Student: This site is largely helical, with oily side chains lying among charged and polar ones. How can a binder cover the former and still satisfy the latter? The target is a glycosyl transferase family 3 N-terminal domain-containing protein from Cyanobacteriota.

Target: MPERVCTPPLAVEAIVERIFETRRITRADQQVFMSALLSKDSLNLSEQQQIDRVFEGLRQGRIRVVD

Starting nanobody: QVQLVESGGGLVQAGDSLRLSCAASGRTSSFYVMGWFRQALGKEREFVAVISTDLEFTYYTDSVKGRFTISRDNAKNTVYLQMNSLKPEDTAVYYCARPRGSTVRNLPNPDEYHYWGQGTQVTVSS

Predicted starting complex, target first:
């Protein structure tokens, strides 16, 4: 295990940025968000707000779920 | 206000199936997250399954994967829990729940859910 690789979930903000640029959320993106939402200790306020932006985009039809 | 009513519980034998329903009423223009929880006698309420229409996914606690299926009928504002291959360990009061708003911080945490039904008893005899 690489000792210096500590936080793939630090990519939540980068993933959200890409989602809004492409207007598409993939199943891999869903797994990242699901892992964050299933963790008792890892979701911070910024991550919560970014995920909520994605939810709002989905509800407004601005973002589509793709495979 | 939001009201949740569970139904479909009962006494069954191991290996049987049951389908639980959670009907929502009140301010219910859409449900984004709905979860099922259960509480066995003398234990804390535990997560069973969740459905999120925002992310078009479902998630299950490990002990029920492959046996339980959560689903939603948007037209009826109803969420279902199909429970197959029931075991005595599944005996509990089953509750459906939803968050107050659309924002959640942790899906399996019951503290994130503000609206709860009264519960429906499921008893599985061996």
């Amino acid at each position: 295990m690489p000792e210096r690789v500590c936080t793939p979930p630090l990519a939540v903000e980068a993933i959200v940025e890409r989602i809004f640029e492409t207007r598409r959320i993939t199943r891999a993106d869903q797994q990242v968000f699901m892992s964050a939402l299933l963790s008792k200790d890892s979701l911070n306020l910024s991550e919560q707000q970014q995920i909520d932006r994605v939810f709002e985009g989905l509800r407004q039809g601005r973002i589509r779920v793709v495979d | 206000q939001v009201q949740l009513v569970e139904s479909g519980g009962g006494l069954v034998q191991a290996g049987d199936s049951l389908r639980l329903s959670c009907a929502a009423s009140g301010r219910t223009s859409s449900f984004y997250v709905m979860g099922w929880f259960r509480q066995a006698l003398g234990k804390e309420r535990e997560f069973v399954a969740v459905i999120s229409t925002d992310l078009e996914f479902t998630y299950y606690t490990d002990s029920v994967k492959g046996r339980f299926t959560i689903s939603r009928d948007n037209a009826k504002n109803t969420v279902y829990l199909q429970m197959n291959s029931l075991k005595p360990e599944d005996t509990a009061v089953y509750y459906c729940a939803r968050p107050r708003g659309s924002t959640v911080r942790n899906l399996p945490n019951p503290d994130e859910y503000h609206y709860w039904g009264q519960g429906t008893q499921v008893t599985v005899s061996s």

Tutor: Mutations in the three binding loops, CDR1 to CDR3, let us explore that. Every structure, gain, loss and tie here is computed rather than measured. Numbering is sequential along each chain, not by an antibody scheme.

Student: Round one puts a mutation in each loop: Y32Q, F57K and V104I. What do the original residues touch, and what happens?

Tutor: The starting design has no reliable placement on the target, so its contacts are unknown. The combination is predicted to be harmful, and placement stays uncertain.

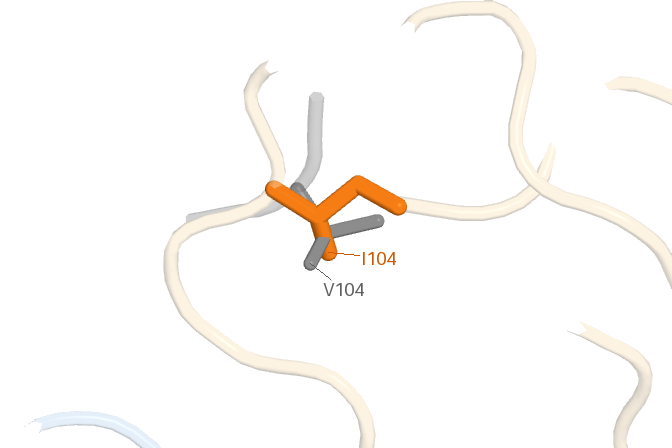
V104I, with the old binder laid onto the new pose; close-ups show old side chains gray, new ones orange and target residues blue, though none is near enough here. Throughout, dashed lines are the polar contacts of just the one model drawn; a bond that most other predictions lack is treated as absent in the text.

Student: What about D54A and F57S in CDR2, with N106G in CDR3?

Tutor: Shrinking all three is predicted to be harmful, with no dependable contacts to explain why.

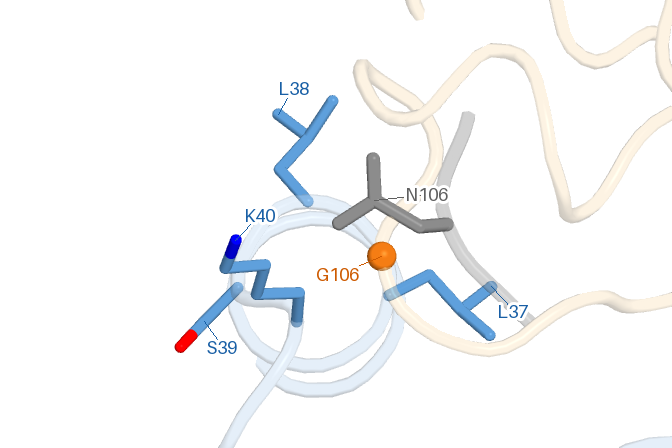
N106G beside target L37, L38, S39 and K40.

Student: And Y32W, L55I and F57H?

Tutor: These keep two rings and a branched chain, yet are predicted to be harmful. The pose remains unsettled.

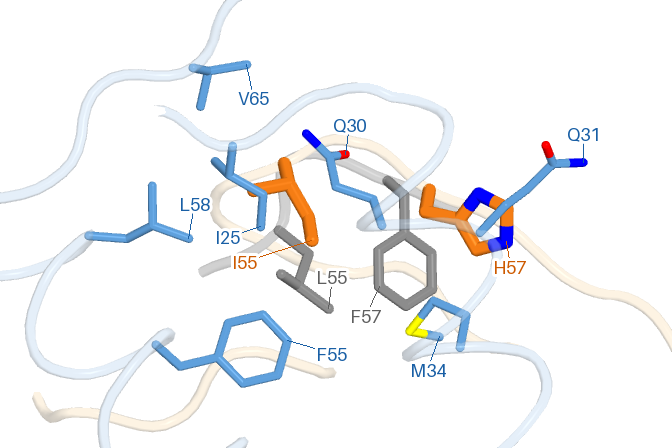
L55I and F57H near target I25, Q30, M34, F55 and L58.

Student: Round four changes CDR2 charges with E56K and Y59D.

Tutor: Reversing one charge and adding another is predicted to be harmful. Any charge partners are unknown.

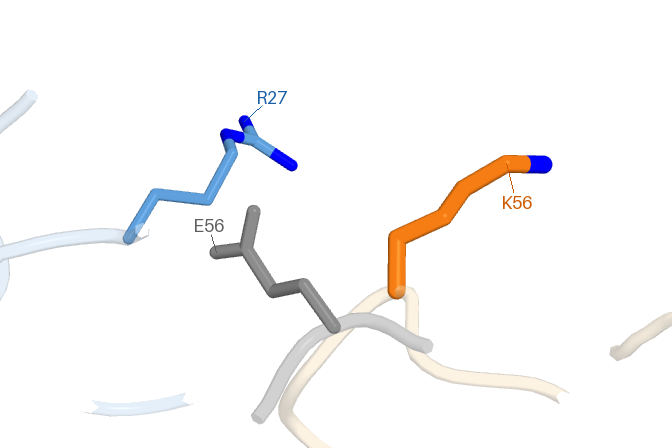
E56K near target R27, with the old binder laid onto the new pose.

Student: How do Y59R, L107R and P108D fare?

Tutor: Adding three charges across CDR2 and CDR3 is predicted to be harmful, again without a trustworthy pose.

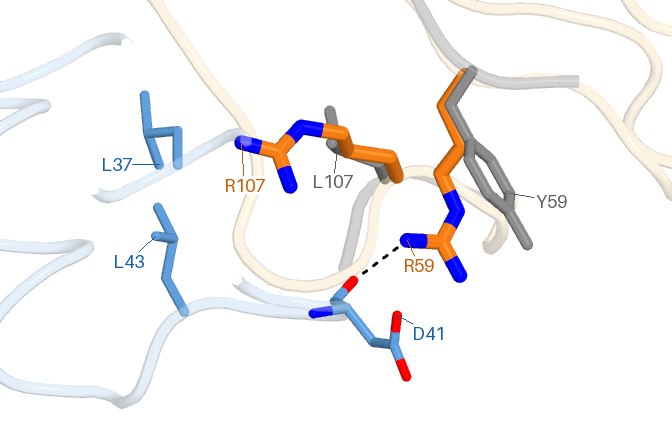
L107R and Y59R with target L37, D41 and L43, the old binder overlaid on the new pose.

Student: Round six tries E56G, F57T and V104Y.

Tutor: That trims CDR2 and gives CDR3 another ring. It is predicted to be harmful, for no visible reason.

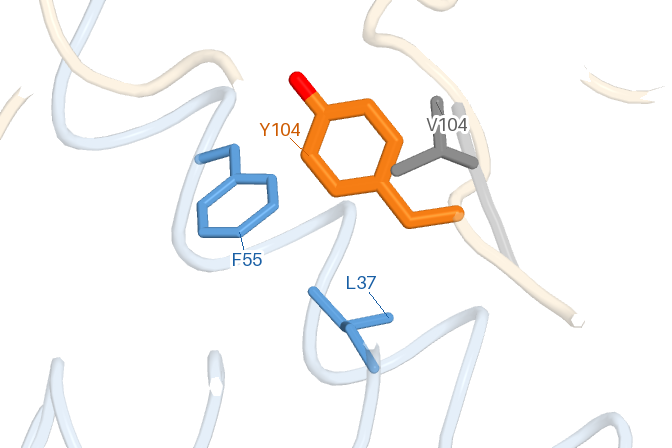
V104Y beside target L37 and F55.

Student: What of Y32W, F57I and Y59G?

Tutor: This set is predicted to be harmless, about level with the start and still not clearly docked. It is not carried forward.

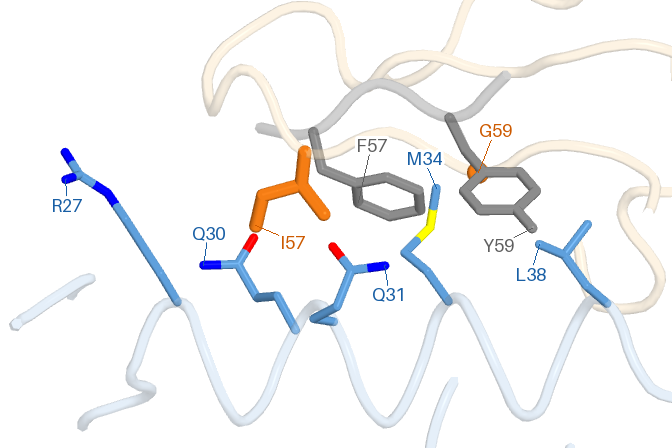
F57I and Y59G near target Q30, M34 and L38.

Student: And Y32P with E56G?

Tutor: The pair is predicted to be harmful. Proline restricts a backbone and glycine loosens it, but the uncertain pose cannot tell us whether that matters.

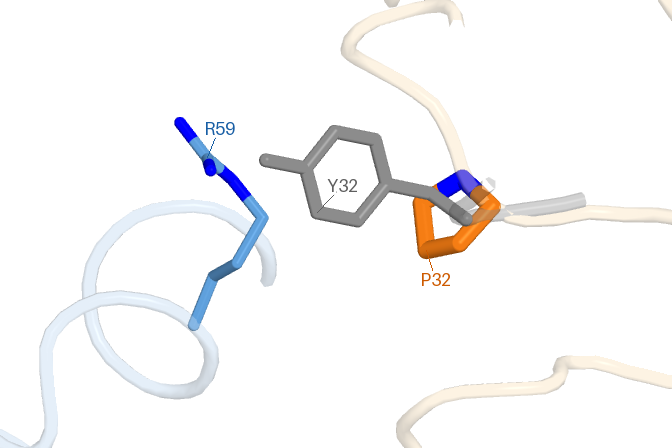
Y32P beside target R59.

Student: Round nine, still from the start, makes D54V in CDR2 and S102G in CDR3.

Tutor: This is predicted to be very helpful, and becomes the best design so far. The binder now has a credible pose. Its V54 rests against target F55 and R59, while its G102 grazes target D52. Valine probably suits the phenyl ring and arginine's hydrocarbon stem better than aspartate, which is costly to take out of water. Glycine may help CDR3 bend, and neither mutation is tested alone.

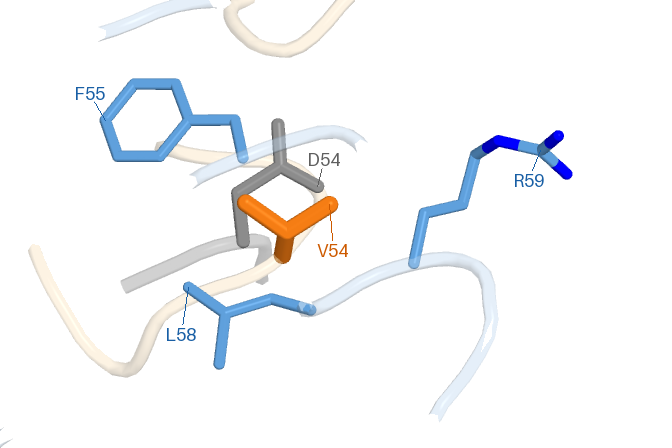
D54V with target F55, L58 and R59.

Student: From there, round ten alters those two positions with V54D and G102A, and adds S30D. Binder S30, in CDR1, brushes target E56 and R59.

Tutor: Together they are predicted to be very harmful, and the pose becomes unreliable. Returning a charge to an oily contact is a plausible cause, though the other mutations may contribute.

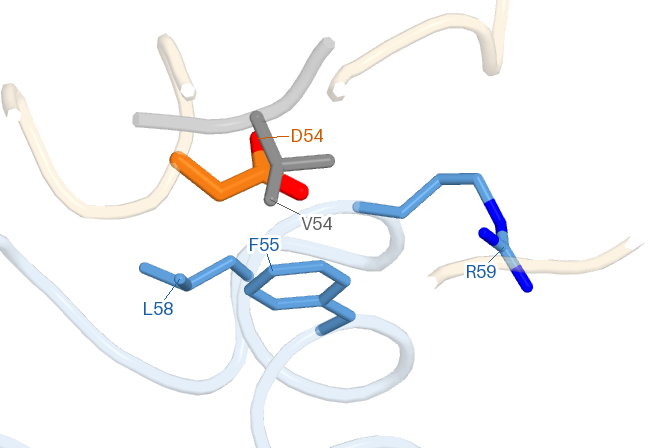
V54D with target F55, L58 and R59.

Student: Next come Y32R, L55K and L107V. Binder Y32 lies against target D52, F55 and E56, hydrogen-bonding to the last. Binder L55 meets target Q30, F55 and L58. Binder L107 touches target L37 and L38, with a backbone-to-backbone hydrogen bond to L37.

Tutor: These are predicted to be strongly harmful. No clear placement survives, perhaps because two positive charges arrive around target F55, where uncharged side chains fit.

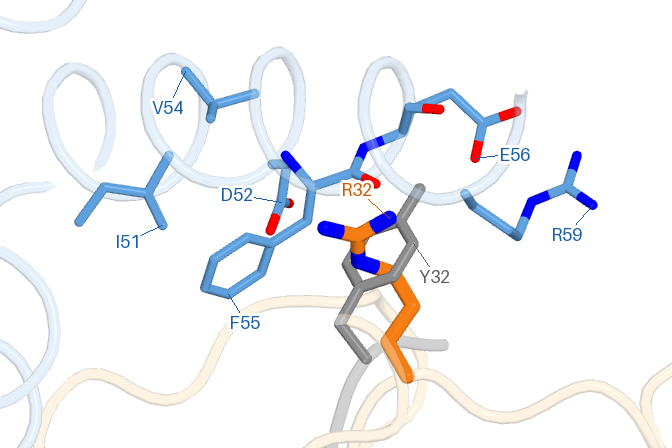
Y32R near target D52, F55, E56 and R59, with the variant laid onto the earlier pose.

Student: Round twelve makes F57S, G101R and V104Y. Binder F57 leans on target M34, binder G101 has no steady partner, and binder V104 only skims target L37 and Q48.

Tutor: The trio is predicted to be helpful, and all three are kept. Binder R101 forms salt bridges with target D52 and E56. Binder Y104 lies against target D52 and F55, hydrogen-bonds to D52 and makes a backbone hydrogen bond to target Q48. Binder S57 still touches target M34, and binder Y32 gains a hydrogen bond to target R59.

Giving the target's acids partners likely helps. F57S and V104Y each appear in earlier losing sets, so the accompanying residues seem to matter.

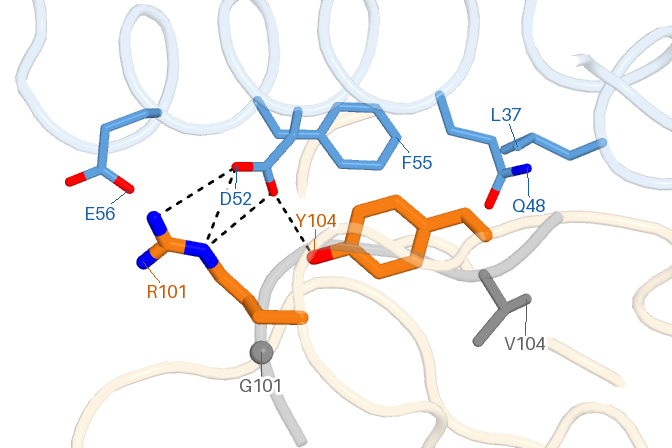
V104Y and G101R with target L37, Q48, D52, F55 and E56.

Student: What about Y32A, L55F and G102S? Binder Y32 now contacts target F55 and R59 and hydrogen-bonds to target E56 and R59. Binder L55 meets target Q30, F33, M34 and F55, while binder G102 just reaches target Q48 and D52.

Tutor: That set is predicted to be very harmful. The alanine still touches target F55 but loses both hydrogen bonds. The new phenylalanine trades target M34 for L58, and the serine grazes target Q48. Target D52 also loses its salt bridge to binder R101 and its hydrogen bond to binder Y104. The thinner polar network may explain the drop.

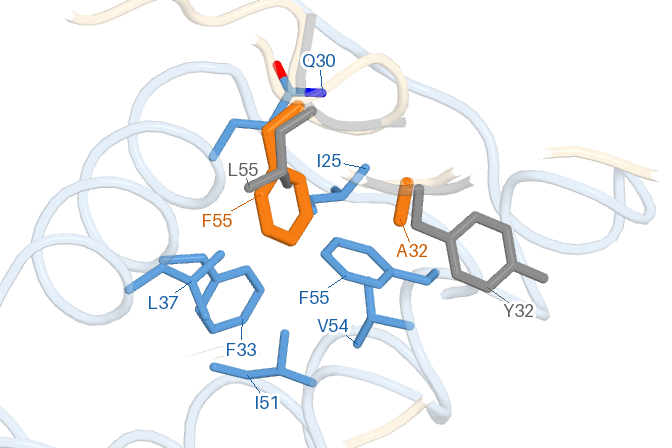
L55F and Y32A among target I25, Q30, F33 and F55.

Student: Round fourteen tries R105S and P108K in CDR3. Binder R105 lies along target S42 and Q48, hydrogen-bonding to S42, and binder P108 sits on target L38.

Tutor: The change is predicted to be harmful. The lysine keeps contact with target L38, but the serine only brushes target L37, L43 and Q48. Losing arginine's reach or proline's stiffness could be responsible.

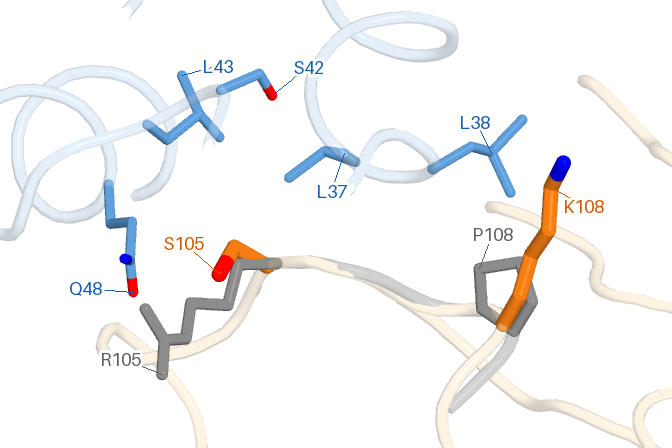
R105S and P108K with target L37, L38, S42, L43 and Q48.

Student: And Y32R, S52Y and L55R? Binder Y32 and L55 still flank target F55, and binder S52, in CDR2, lightly touches target M34 and F55.

Tutor: They are predicted to be severely harmful, leaving no dependable pose. As in round eleven, charges at binder positions 32 and 55 may disrupt the oily contact. The tyrosine could also be too bulky.

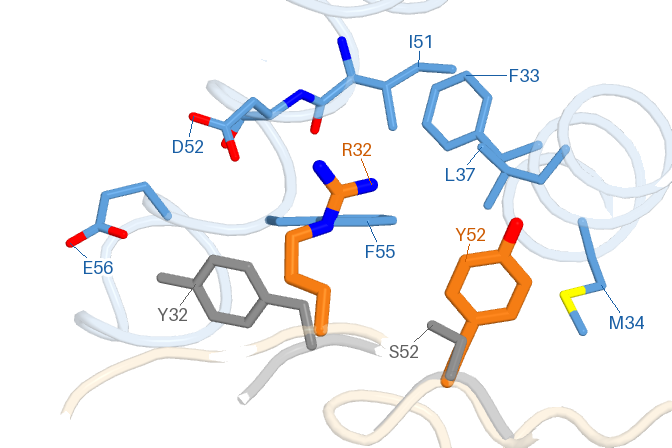
Y32R and S52Y near target M34, L37, D52 and F55, with the variant laid onto the earlier pose.

Student: Round sixteen makes F31I, S52L and V54L. Binder F31 has no lasting target contact, S52 has those same light touches, and binder V54 rests on target F55 and L58.

Tutor: This is predicted to be helpful, giving a new best design so far. Binder L52 settles against target M34 and L37, and binder L54 against target L58 and R59. Binder I31 still lacks a steady partner. Binder L55 gains target I25 and L58 while leaving F33, M34 and F55. The larger leucines probably fill the hydrophobic surface better, though their shares cannot be separated.

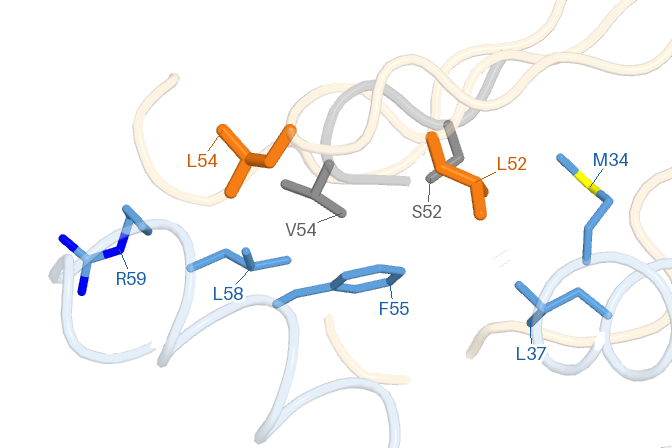
V54L and S52L with target M34, L37, F55, L58 and R59.

Student: What about Y32T and R105N? Binder Y32 covers target F55, E56 and R59, hydrogen-bonding to the latter two, and binder R105 lies along target S42 and Q48.

Tutor: The pair is predicted to be very harmful. Threonine keeps only target F55. Asparagine touches target Q48 and hydrogen-bonds to the backbone of target L43, while binder R101 ends up near the like charge of target R59. As in round thirteen, a short residue seems unable to replace tyrosine's polar contacts, although neither round isolates that effect.

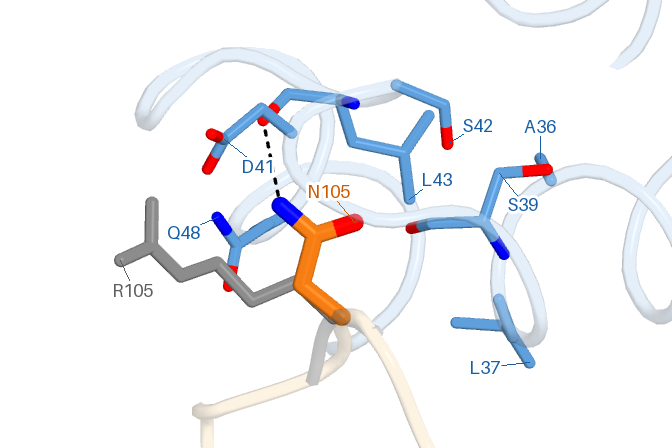
R105N near target L37, S42, L43 and Q48.

Student: Which design comes out best overall?

Tutor: The one from round sixteen, carrying F31I, S52L, D54L, F57S, G101R, S102G and V104Y relative to the start. Together these are predicted to be very helpful, and the interface is modelled with confidence.

Final design: QVQLVESGGGLVQAGDSLRLSCAASGRTSSIYVMGWFRQALGKEREFVAVILTLLESTYYTDSVKGRFTISRDNAKNTVYLQMNSLKPEDTAVYYCARPRRGTYRNLPNPDEYHYWGQGTQVTVSS

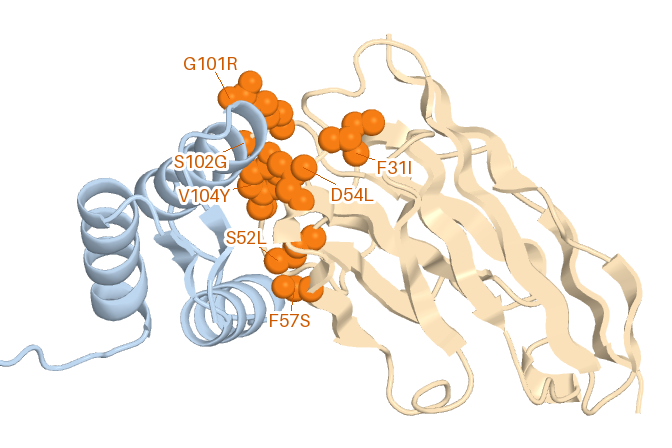
The whole final complex, with the target pale blue, the binder pale orange and side chains that differ from the start as orange spheres.

Student: So what does this target want from a binder?

Tutor: The predictions favor a hydrophobic center with polar partners around it. Leucines at binder positions 52, 54 and 55 cover target I25, M34, L37 and L58. Tyrosines at binder 32 and 104 touch target F55 while hydrogen-bonding to its charged neighbors, and arginine at binder 101 pairs with target D52 and E56.

They also favor keeping glycine at binder 102, the long binder R105 against target S42 and Q48, and binder Y59 and P108 on target L38. Binder N106 and L107 bond to target L37 backbone to backbone. They disfavor charges at binder 32, 54 and 55, and short side chains at 32 and 105, though each lesson is inferred from mutations made in combination.